User: The target is the hemin import ATP-binding protein HmuV: MSEAPREAPAETGLRADRVGRRADGRLILDGVVLAPETGSTVGLLGPNGSGKSTLLRLLAGLIAPTAGVVTLDGTPLGDLPRRTVARRLAVVEQQSDTQVELTVEDVVRLGRVPHRRAWAPVSAGDEKAVRAALERTGLADRAGQPWQTLSGGERQRVQIARALAQEPRELLLDEPTNHLDIHHQLDLLALVTSLPVTTVVALHDLNLAAMYCDRVVVLSAGRVVASGAPGDVLTEELIAEVYGVRAAVSREGREGRPHVRFLGTRR
The starting minibinder is: MKKEFIKVYKQMVKLLESELSDEDREKLEELGNVLVKKIDGKEDIKKELILLIYEFKYYGDKEERKELLKKFKKIIEKYLKE

Predicted structure:
């Protein structure tokens, strides 16, 4: 035979299959399908209250779906130990914990918790991973600095470093650019897109998503209403329908990516 | 006054002794952060607690839970002895 039959593509990576979430009698998510391609950056978009943070927490295994399933390499997250998930998948939530008197290195070292049993000593591998995360995020010269003395942009980079210390294949970020000035927003997204991981990033800014994401997924009222390349998804019609905003969309962005110019609210 | 500290501590112990839902784990983390903020001084104890609270996210079986609970109680008892 000229070739053996090819194996069907493995169910690799993180996948949400018709995921729903009901909490406090409210339907938060309904029938969500999401399967980021390996190595891509997927922007998760939508107005406040559309379910973005809930979806990220479901994808991270922090909460369970009430319908459908989230799988990692074809295995439901509910069938995996939390440490197993955390060694593969890291999440940075919108409101990070603040710890008085910890150094930058202390915070980054928290990313090694999934790799140690509760009673196991710190290994050489743990030290190497912490150092690599600090270097990757440009924090090595600040390792001894108290966490609480950092700016918001610097703290966000420390949270990225903590997540990288987990040595993940998938990285989930919940509005990581919030409350940062434009310099830090661009700097952070450039860092994130340079990482050799699969990323799902919740973003508020449509133009940042257009600049940095390979694909975008738009949530509205708990459902995916569009997904695809930014240029195919970020249309004047979608922006009006989902966000209630009049916009002009051009292809003048870098490499022909869409650029959204807001003209005002509808009404 | 330590009344609110002990109240939070007891709530955390009760959660750790339960079957812990995903929501209980989030509550446990919230309570842990409140507990640490109520400690005045004692930076070494705070660092131990922060690491332990972070570990609460990842334990998966009853034996690991029992070990974590023992560590938690030991750290708090050390703090209360002053």
């Amino acid at each position: 035979m000229s070739e053996a039959p090819r194996e069907a593509p493995a169910e690799t990576g993180l996948r949400a299959d018709r995921v729903g979430r009901r909490a406090d009698g409210r339907l938060i998510l309904d029938g969500v399908v999401l399967a980021p391609e390996t190595g891509s950056t997927v922007g998760l978009l939508g107005p406040n209250g559309s379910g973005k943070s809930t979806l990220l927490r479901l994808l991270a295994g922090l909460i369970a779906p009430t319908a459908g399933v989230v799988t990692l390499d074809g295995t439901p997250l509910g069938d995996l130990p939390r440490r197993t998930v955390a060694r593969r998948l890291a999440v940075v939530e919108q409101q990070s914990d603040t710890q008085v008197e910890l150094t930058v290195e202390d915070v980054v070292r928290l990313g090694r918790v999934p790799h140690r049993r509760a009673w196991a000593p710190v290994s050489a591998g743990d030290e190497k991973a912490v150092r690599a995360a600090l270097e990757r995020t440009g924090l090595a010269d600040r390792a001894g600095q108290p966490w609480q003395t950092l700016s918001g942009g610097e703290r966000q980079r420390v949270q990225i470093a903590r997540a990288l210390a987990q040595e993940p294949r998938e990285l989930l970020l919940d509005e990581p650019t919030n409350h940062l000035d434009i310099h830090h927003q661009l700097d952070l997204l450039a860092l994130v897109t340079s990482l050799p991981v699969t990323t799902v990033v919740a973003l508020h800014d449509l133009n940042l998503a257009a600049m940095y994401c390979d694909r975008v997924v738009v949530l509205s009222a708990g459902r995916v209403v569009a997904s695809g390349a930014p240029g195919d998804v970020l249309t004047e019609e979608l922006i009006a329908e989902v966000y209630g905003v009049r916009a002009a969309v051009s292809r003048e962005g870098r490499e022909g990516r869409p650029h959204v110019r807001f003209l005002g609210t509808r009404r | 006054m330590k009344k609110e500290f002990i109240k939070v501590y007891k709530q955390m112990v009760k959660l750790l002794e339960s079957e812990l839902s995903d929501e209980d784990r989030e509550k446990l983390e919230e309570l842990g952060n409140v507990l640490v903020k109520k400690i005045d001084g004692k930076e070494d104890i705070k660092k131990e607690l922060i690491l332990l609270i972070y570990e609460f996210k990842y334990y998966g079986d009853k034996e690991e839970r029992k070990e974590l609970l023992k560590k938690f109680k030991k750290i708090i008892e050390k703090y209360l002895k002053e």
How does it sit?

Expert: All structures and outcomes here are computed, with no experimental check. The binder's helix 3 lays I50, L51 and Y54 against target L110, and Y58 in the following loop rests on target A86, V113 and P114. Around them, binder D22, E26, K47 and E64 form salt bridges with target R82, R57, D106 and R83, respectively. This design is our initial reference.

User: What does D22→N do to the binder?

Expert: The modelled interaction is essentially unchanged, so the reference stays. The neutral amide trades a salt bridge with target R82 for a hydrogen bond and leaves target L62, I63 and A64. The charge appears dispensable.

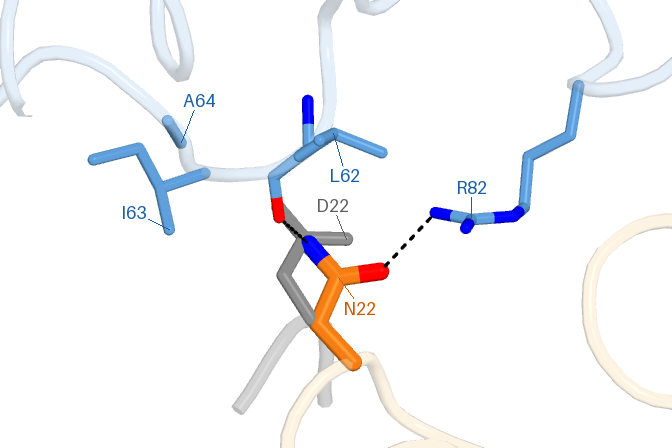
D22→N near target L62, I63, A64 and R82, with the old side chain gray, the new one orange and target residues blue. The close-ups each come from a single predicted structure, whose polar contacts are dashed; some don't hold up in repeat predictions, and the text doesn't count them.

User: What about K57→A + Y58→E?

Expert: This mutant is predicted to destabilize the complex. Position 57 keeps its backbone hydrogen bond to target R82, but E58 retains only V113 from the tyrosine's target patch. Losing the ring's nonpolar cover is the likelier cause.

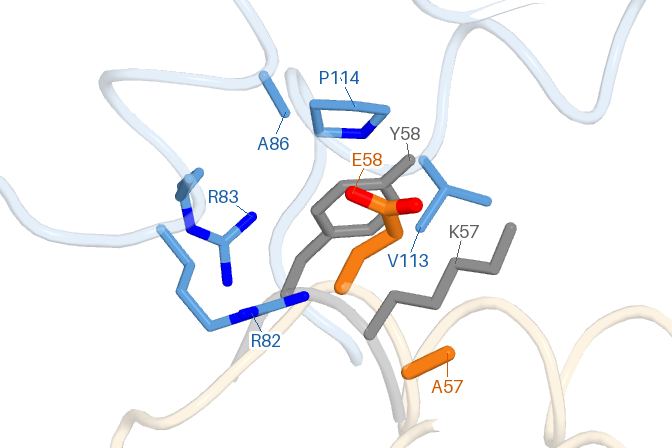
K57→A + Y58→E near target R82, A86, V113 and P114.

User: And Y54→R + K71→I?

Expert: The pair is computed to be strongly unfavorable, and the binder has no reliable placement. Y54 packs against target L110 and V113 and hydrogen-bonds to R162, so an arginine there might be repelled. K71 only grazes the target, though its replacement may contribute.

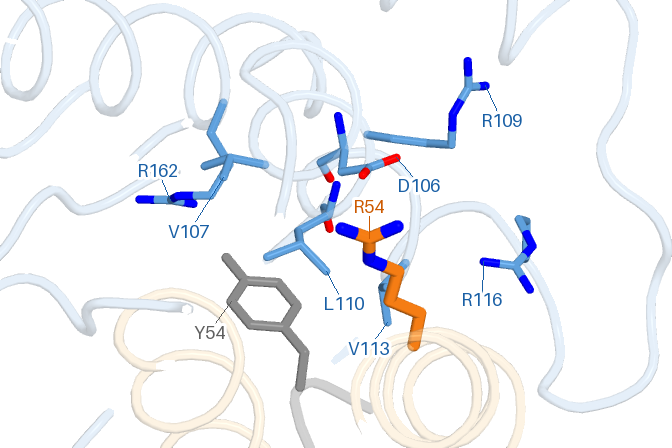
Y54→R laid onto the earlier pose, near target L110, V113 and R162.

User: How does L51→Y + L68→F fare?

Expert: Predicted binding holds about level, and neither is kept. Y51 still covers target L110 and adds a hydrogen bond to the D106 backbone, while F68 stays peripheral. Binder Y54 loses target V113, perhaps offsetting any gain.

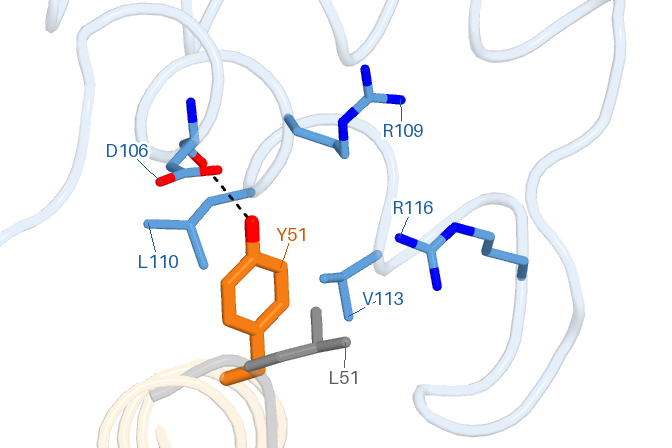
L51→Y near target D106 and L110.

User: What happens with E67→F + K71→V?

Expert: The modelled interaction gets weaker. Both new side chains pack against target W119, and F67 also reaches A118, but binder E23 loses its salt bridge to target R21. Extra nonpolar contact evidently guarantees no gain.

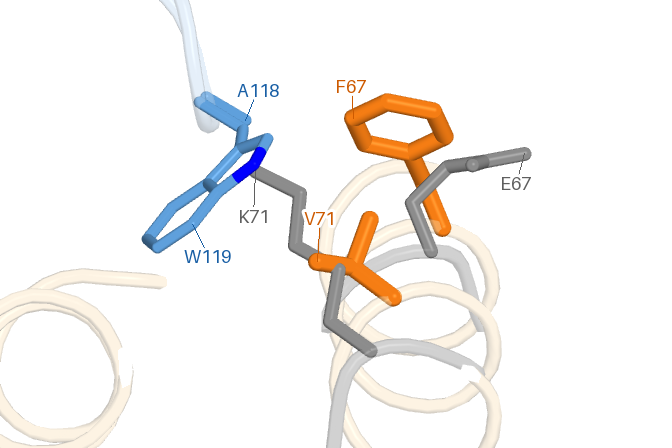
E67→F + K71→V near target A118 and W119.

User: And R25→K + E29→R + I50→M?

Expert: Together they are predicted to diminish binding. K25 remains near the like-charged target R82 without packing against it, and position 29 stays off the interface. I50 fits against target L102 and L110, whereas M50 only brushes T98 and L110, so looser packing may be responsible.

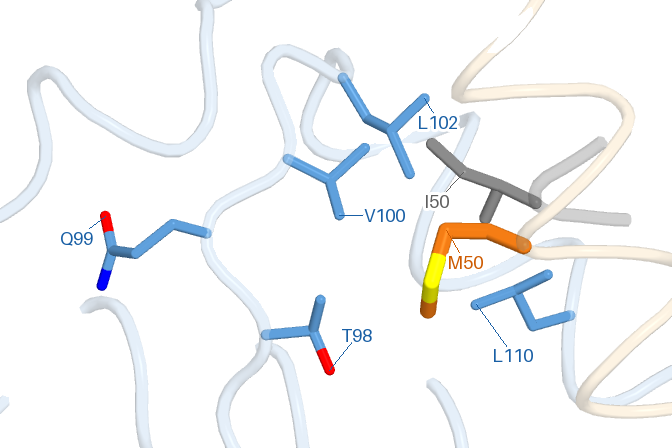
I50→M near target T98, L102 and L110.

User: What about D22→N + E26→D + L51→V?

Expert: This combination is predicted to stabilize the complex and becomes the reference. The shorter D26 keeps the salt bridge to target R57 and adds R82, while N22 and V51 make only light contact. Elsewhere, binder D61 pairs with target R117, and binder Y58 and E64 gain hydrogen bonds to the target backbone. D22→N alone is neutral, but the credit cannot be assigned further.

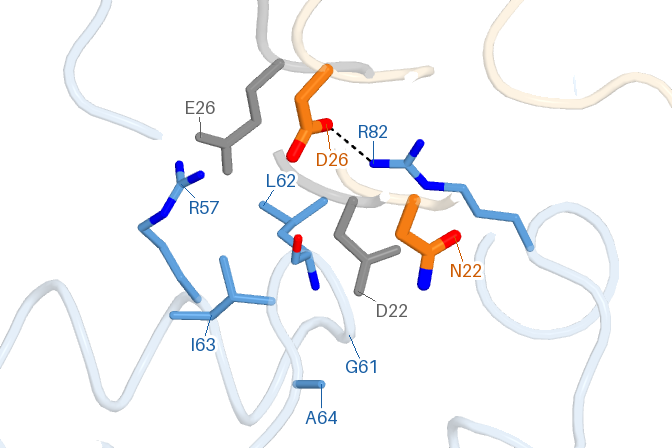
D22→N + E26→D near target R57 and R82.

User: From there, V51→M + K57→H + E64→Q?

Expert: The modelled interaction gets much weaker, and the pose shifts. M51 packs against target L110 and H57 makes a backbone hydrogen bond with target R82. However, Q64 gives up the glutamate's salt bridge to target R83 and its hold on R117, A118 and W119, plausibly the main cost.

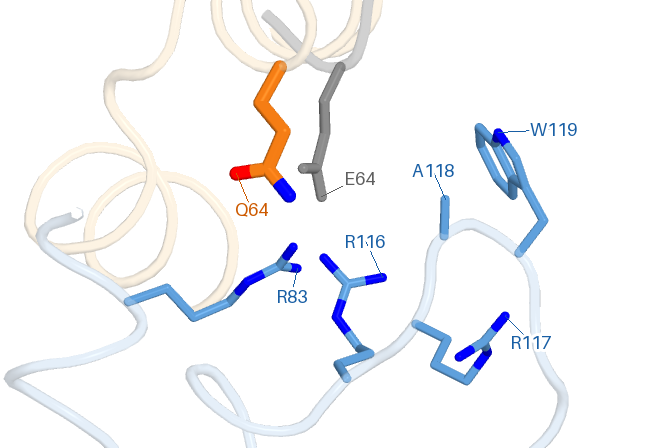
E64→Q near target R83, R117, A118 and W119.

User: How about E43→K + K47→H?

Expert: A large drop in binding is predicted, again with a shifted pose. Removing an acid beside target E101 looks sensible, but E43 also hydrogen-bonds to that residue's backbone, and K43 makes no lasting contact. H47 stays on target L102 but loses the salt bridge to D106. Either loss could matter.

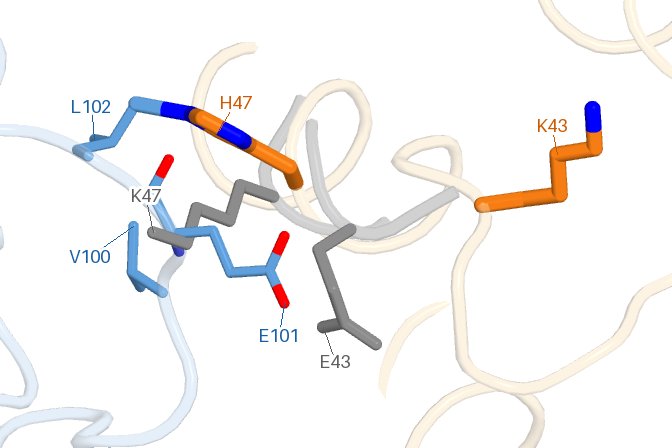
E43→K + K47→H near target E101 and L102, with the old binder laid onto the new pose.

User: And Y54→E + Y59→W?

Expert: The computed effect is about neutral, so the reference stands. E54 leaves target L110 but keeps V113 and forms a salt bridge with R162, which may compensate. Position 59 just skims target R83 with either ring.

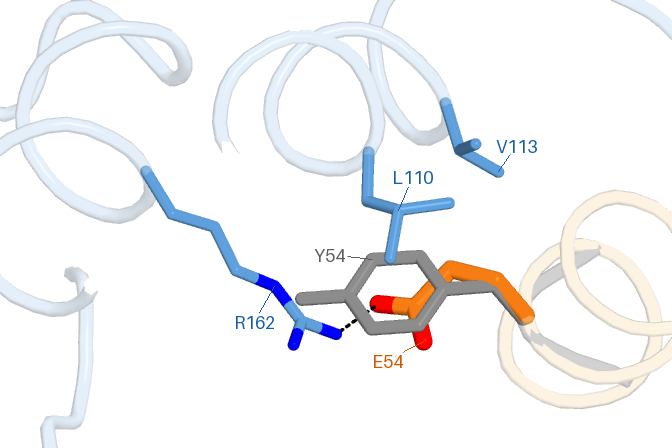
Y54→E near target L110, V113 and R162.

User: What does E23→L do?

Expert: It is computed to be unfavorable. E23 only grazes target A64, and leucine finds no stable partner. Binder E64 loses packing against target R117 and A118, a distant effect that the local contacts do not explain.

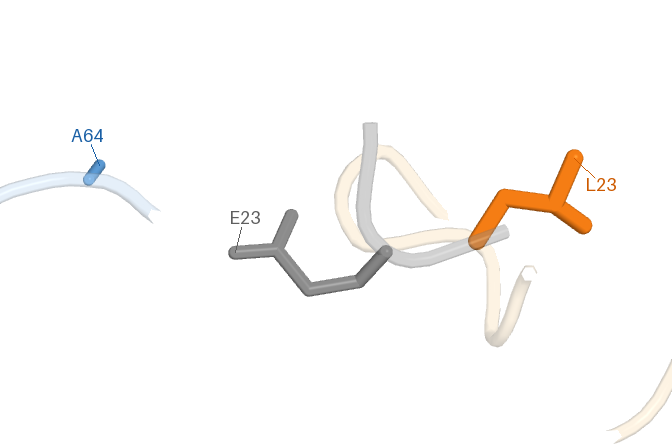
E23→L near target A64.

User: And G60→S?

Expert: Serine is predicted to destabilize the complex, and the binder adopts a different pose. Light contact with target R83 gives way to light contact with R82. Serine may disturb the loop without offering a strong interaction in return.

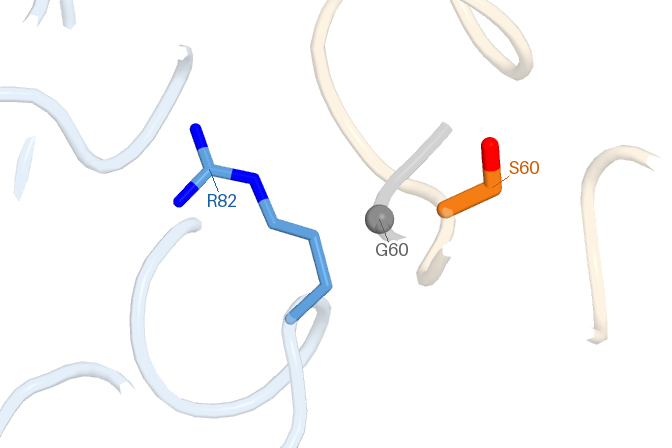
G60→S near target R82, with the old binder laid onto the new pose.

User: What about Y54→E + G60→D?

Expert: The pair is predicted to boost binding and becomes the reference. E54 pairs with target R162 while packing against L110 and V113. D60 forms salt bridges to target R83 and R117, and binder E64 also gains one to R117. Since Y54→E is neutral alongside Y59→W, D60 probably helps, though it is not tested alone.

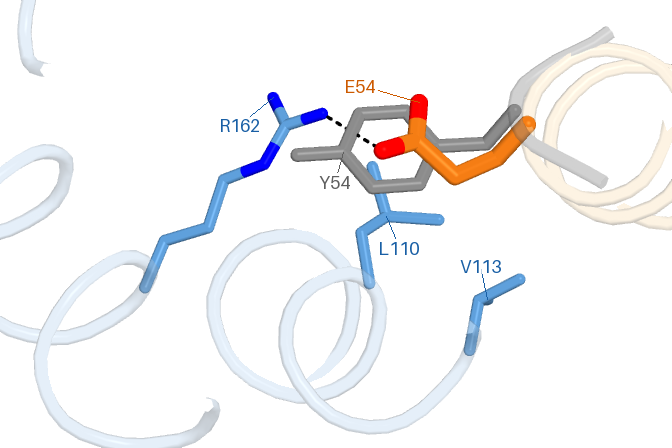
Y54→E near target L110, V113 and R162.

User: Then D60→K?

Expert: The modelled interaction gets weaker. Lysine forfeits the salt bridges to target R83 and R117 and puts positive charge beside R117, which binder E64 also stops pairing with. This single substitution supports a preference for acid here.

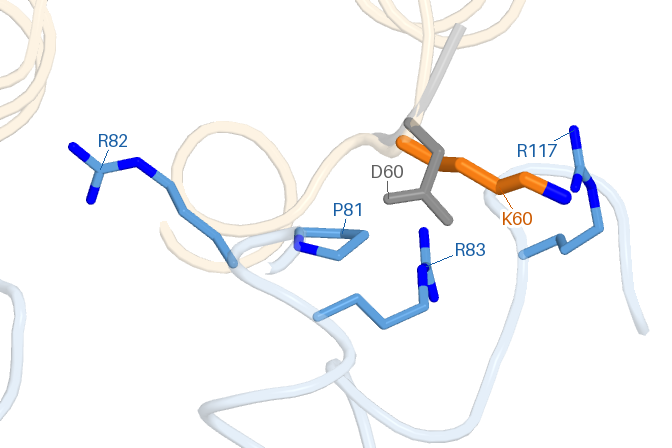
D60→K near target R83 and R117.

User: How does Y59→P fare?

Expert: Proline is computed to be favorable, giving a new reference. The tyrosine only brushes target R83, and proline has no persistent target contact. Binder D26 regains a salt bridge to target R82 as N22 and K57 lose hydrogen bonds to it. Proline may stiffen the loop in a useful shape, but the contacts cannot establish that.

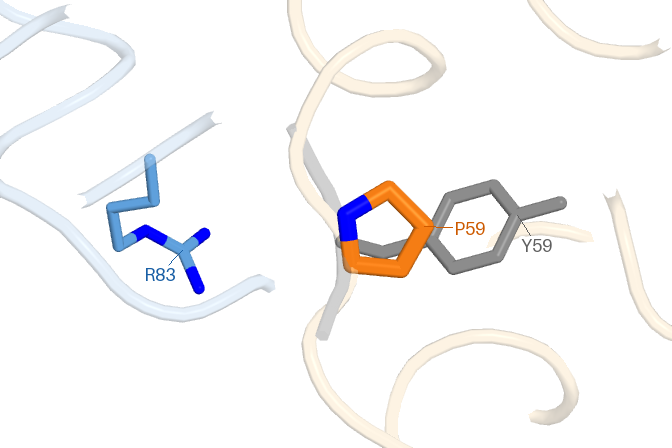
Y59→P near target R83.

User: And E23→L + K37→A + K71→Q?

Expert: This mutant is predicted to diminish binding sharply. L23 gains a backbone hydrogen bond with target R82, and position 37 remains out of contact. Q71 loses the lysine's hydrogen bond to the target A118 backbone, and binder D26 releases R82. E23→L is already unfavorable alone, so Q71 need not bear all the blame.

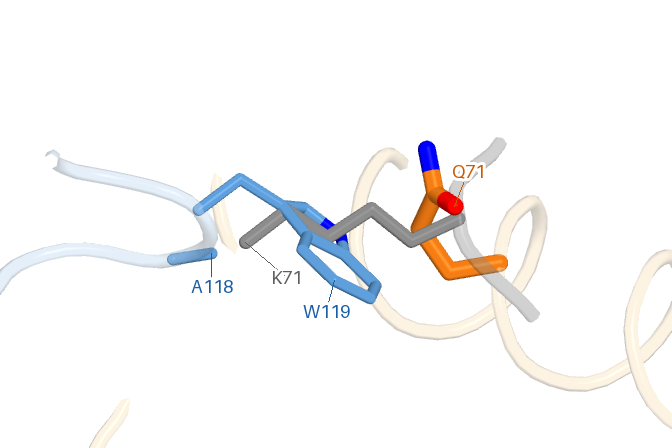
K71→Q near target A118 and W119.

User: What about D26→W + Y58→Q + E64→L?

Expert: These are predicted to destabilize the complex greatly. W26 trades the salt bridge with target R82 for packing against R57, L62 and E93. Q58 only skims the tyrosine's patch, and L64 loses the salt bridges to target R83 and R117. With several anchors removed together, their separate costs are unknown.

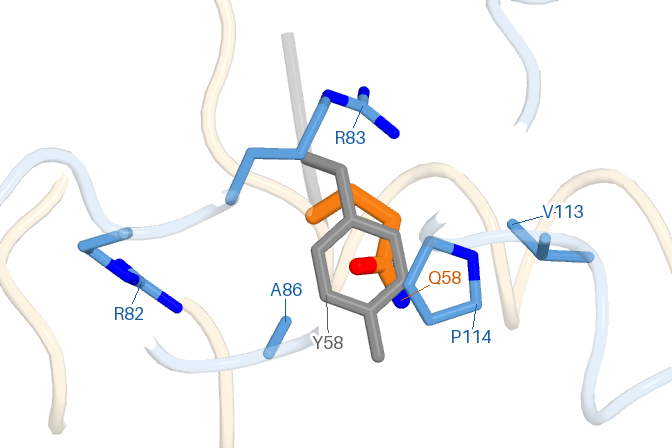
Y58→Q near target R82, R83, A86, V113 and P114.

User: Which design is best overall?

Expert: The one carrying D22→N + E26→D + L51→V + Y54→E + Y59→P + G60→D. Its modelled interface is confident, and its predicted binding is far better than the starting design's.

Its sequence is: MKKEFIKVYKQMVKLLESELSNEDRDKLEELGNVLVKKIDGKEDIKKELIVLIEEFKYPDDKEERKELLKKFKKIIEKYLKE

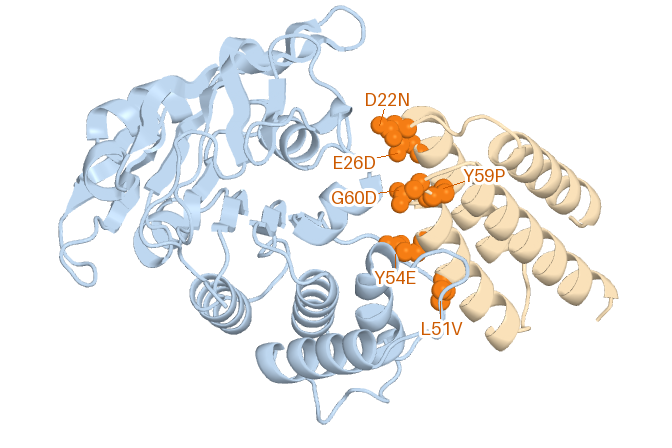
The final complex, with the target pale blue, the binder pale orange and side chains that differ from the start as orange spheres.

User: What does this target want from a binder?

Expert: The predictions favor a nonpolar core bordered by acids that meet the target's arginines. Binder I50 supplies a branched side chain for target V100, L102 and L110, and Y58 an aromatic ring for A86, V113 and P114. Among the acids, binder D26 meets target R82, E54 meets R162 (where tyrosine also serves), and D60, D61 and E64 engage R83 and R117. Binder K47 suits target D106, K71 reaches the A118 backbone, and proline suits loop position 59.

They disfavor positive charge at binder position 60 and probably 54, serine at 60, and leucine at 23. Mutants that remove the ring at 58 or the acid at 64, or add nonpolar side chains at both 67 and 71, also fare worse, although those lessons rest on combined substitutions.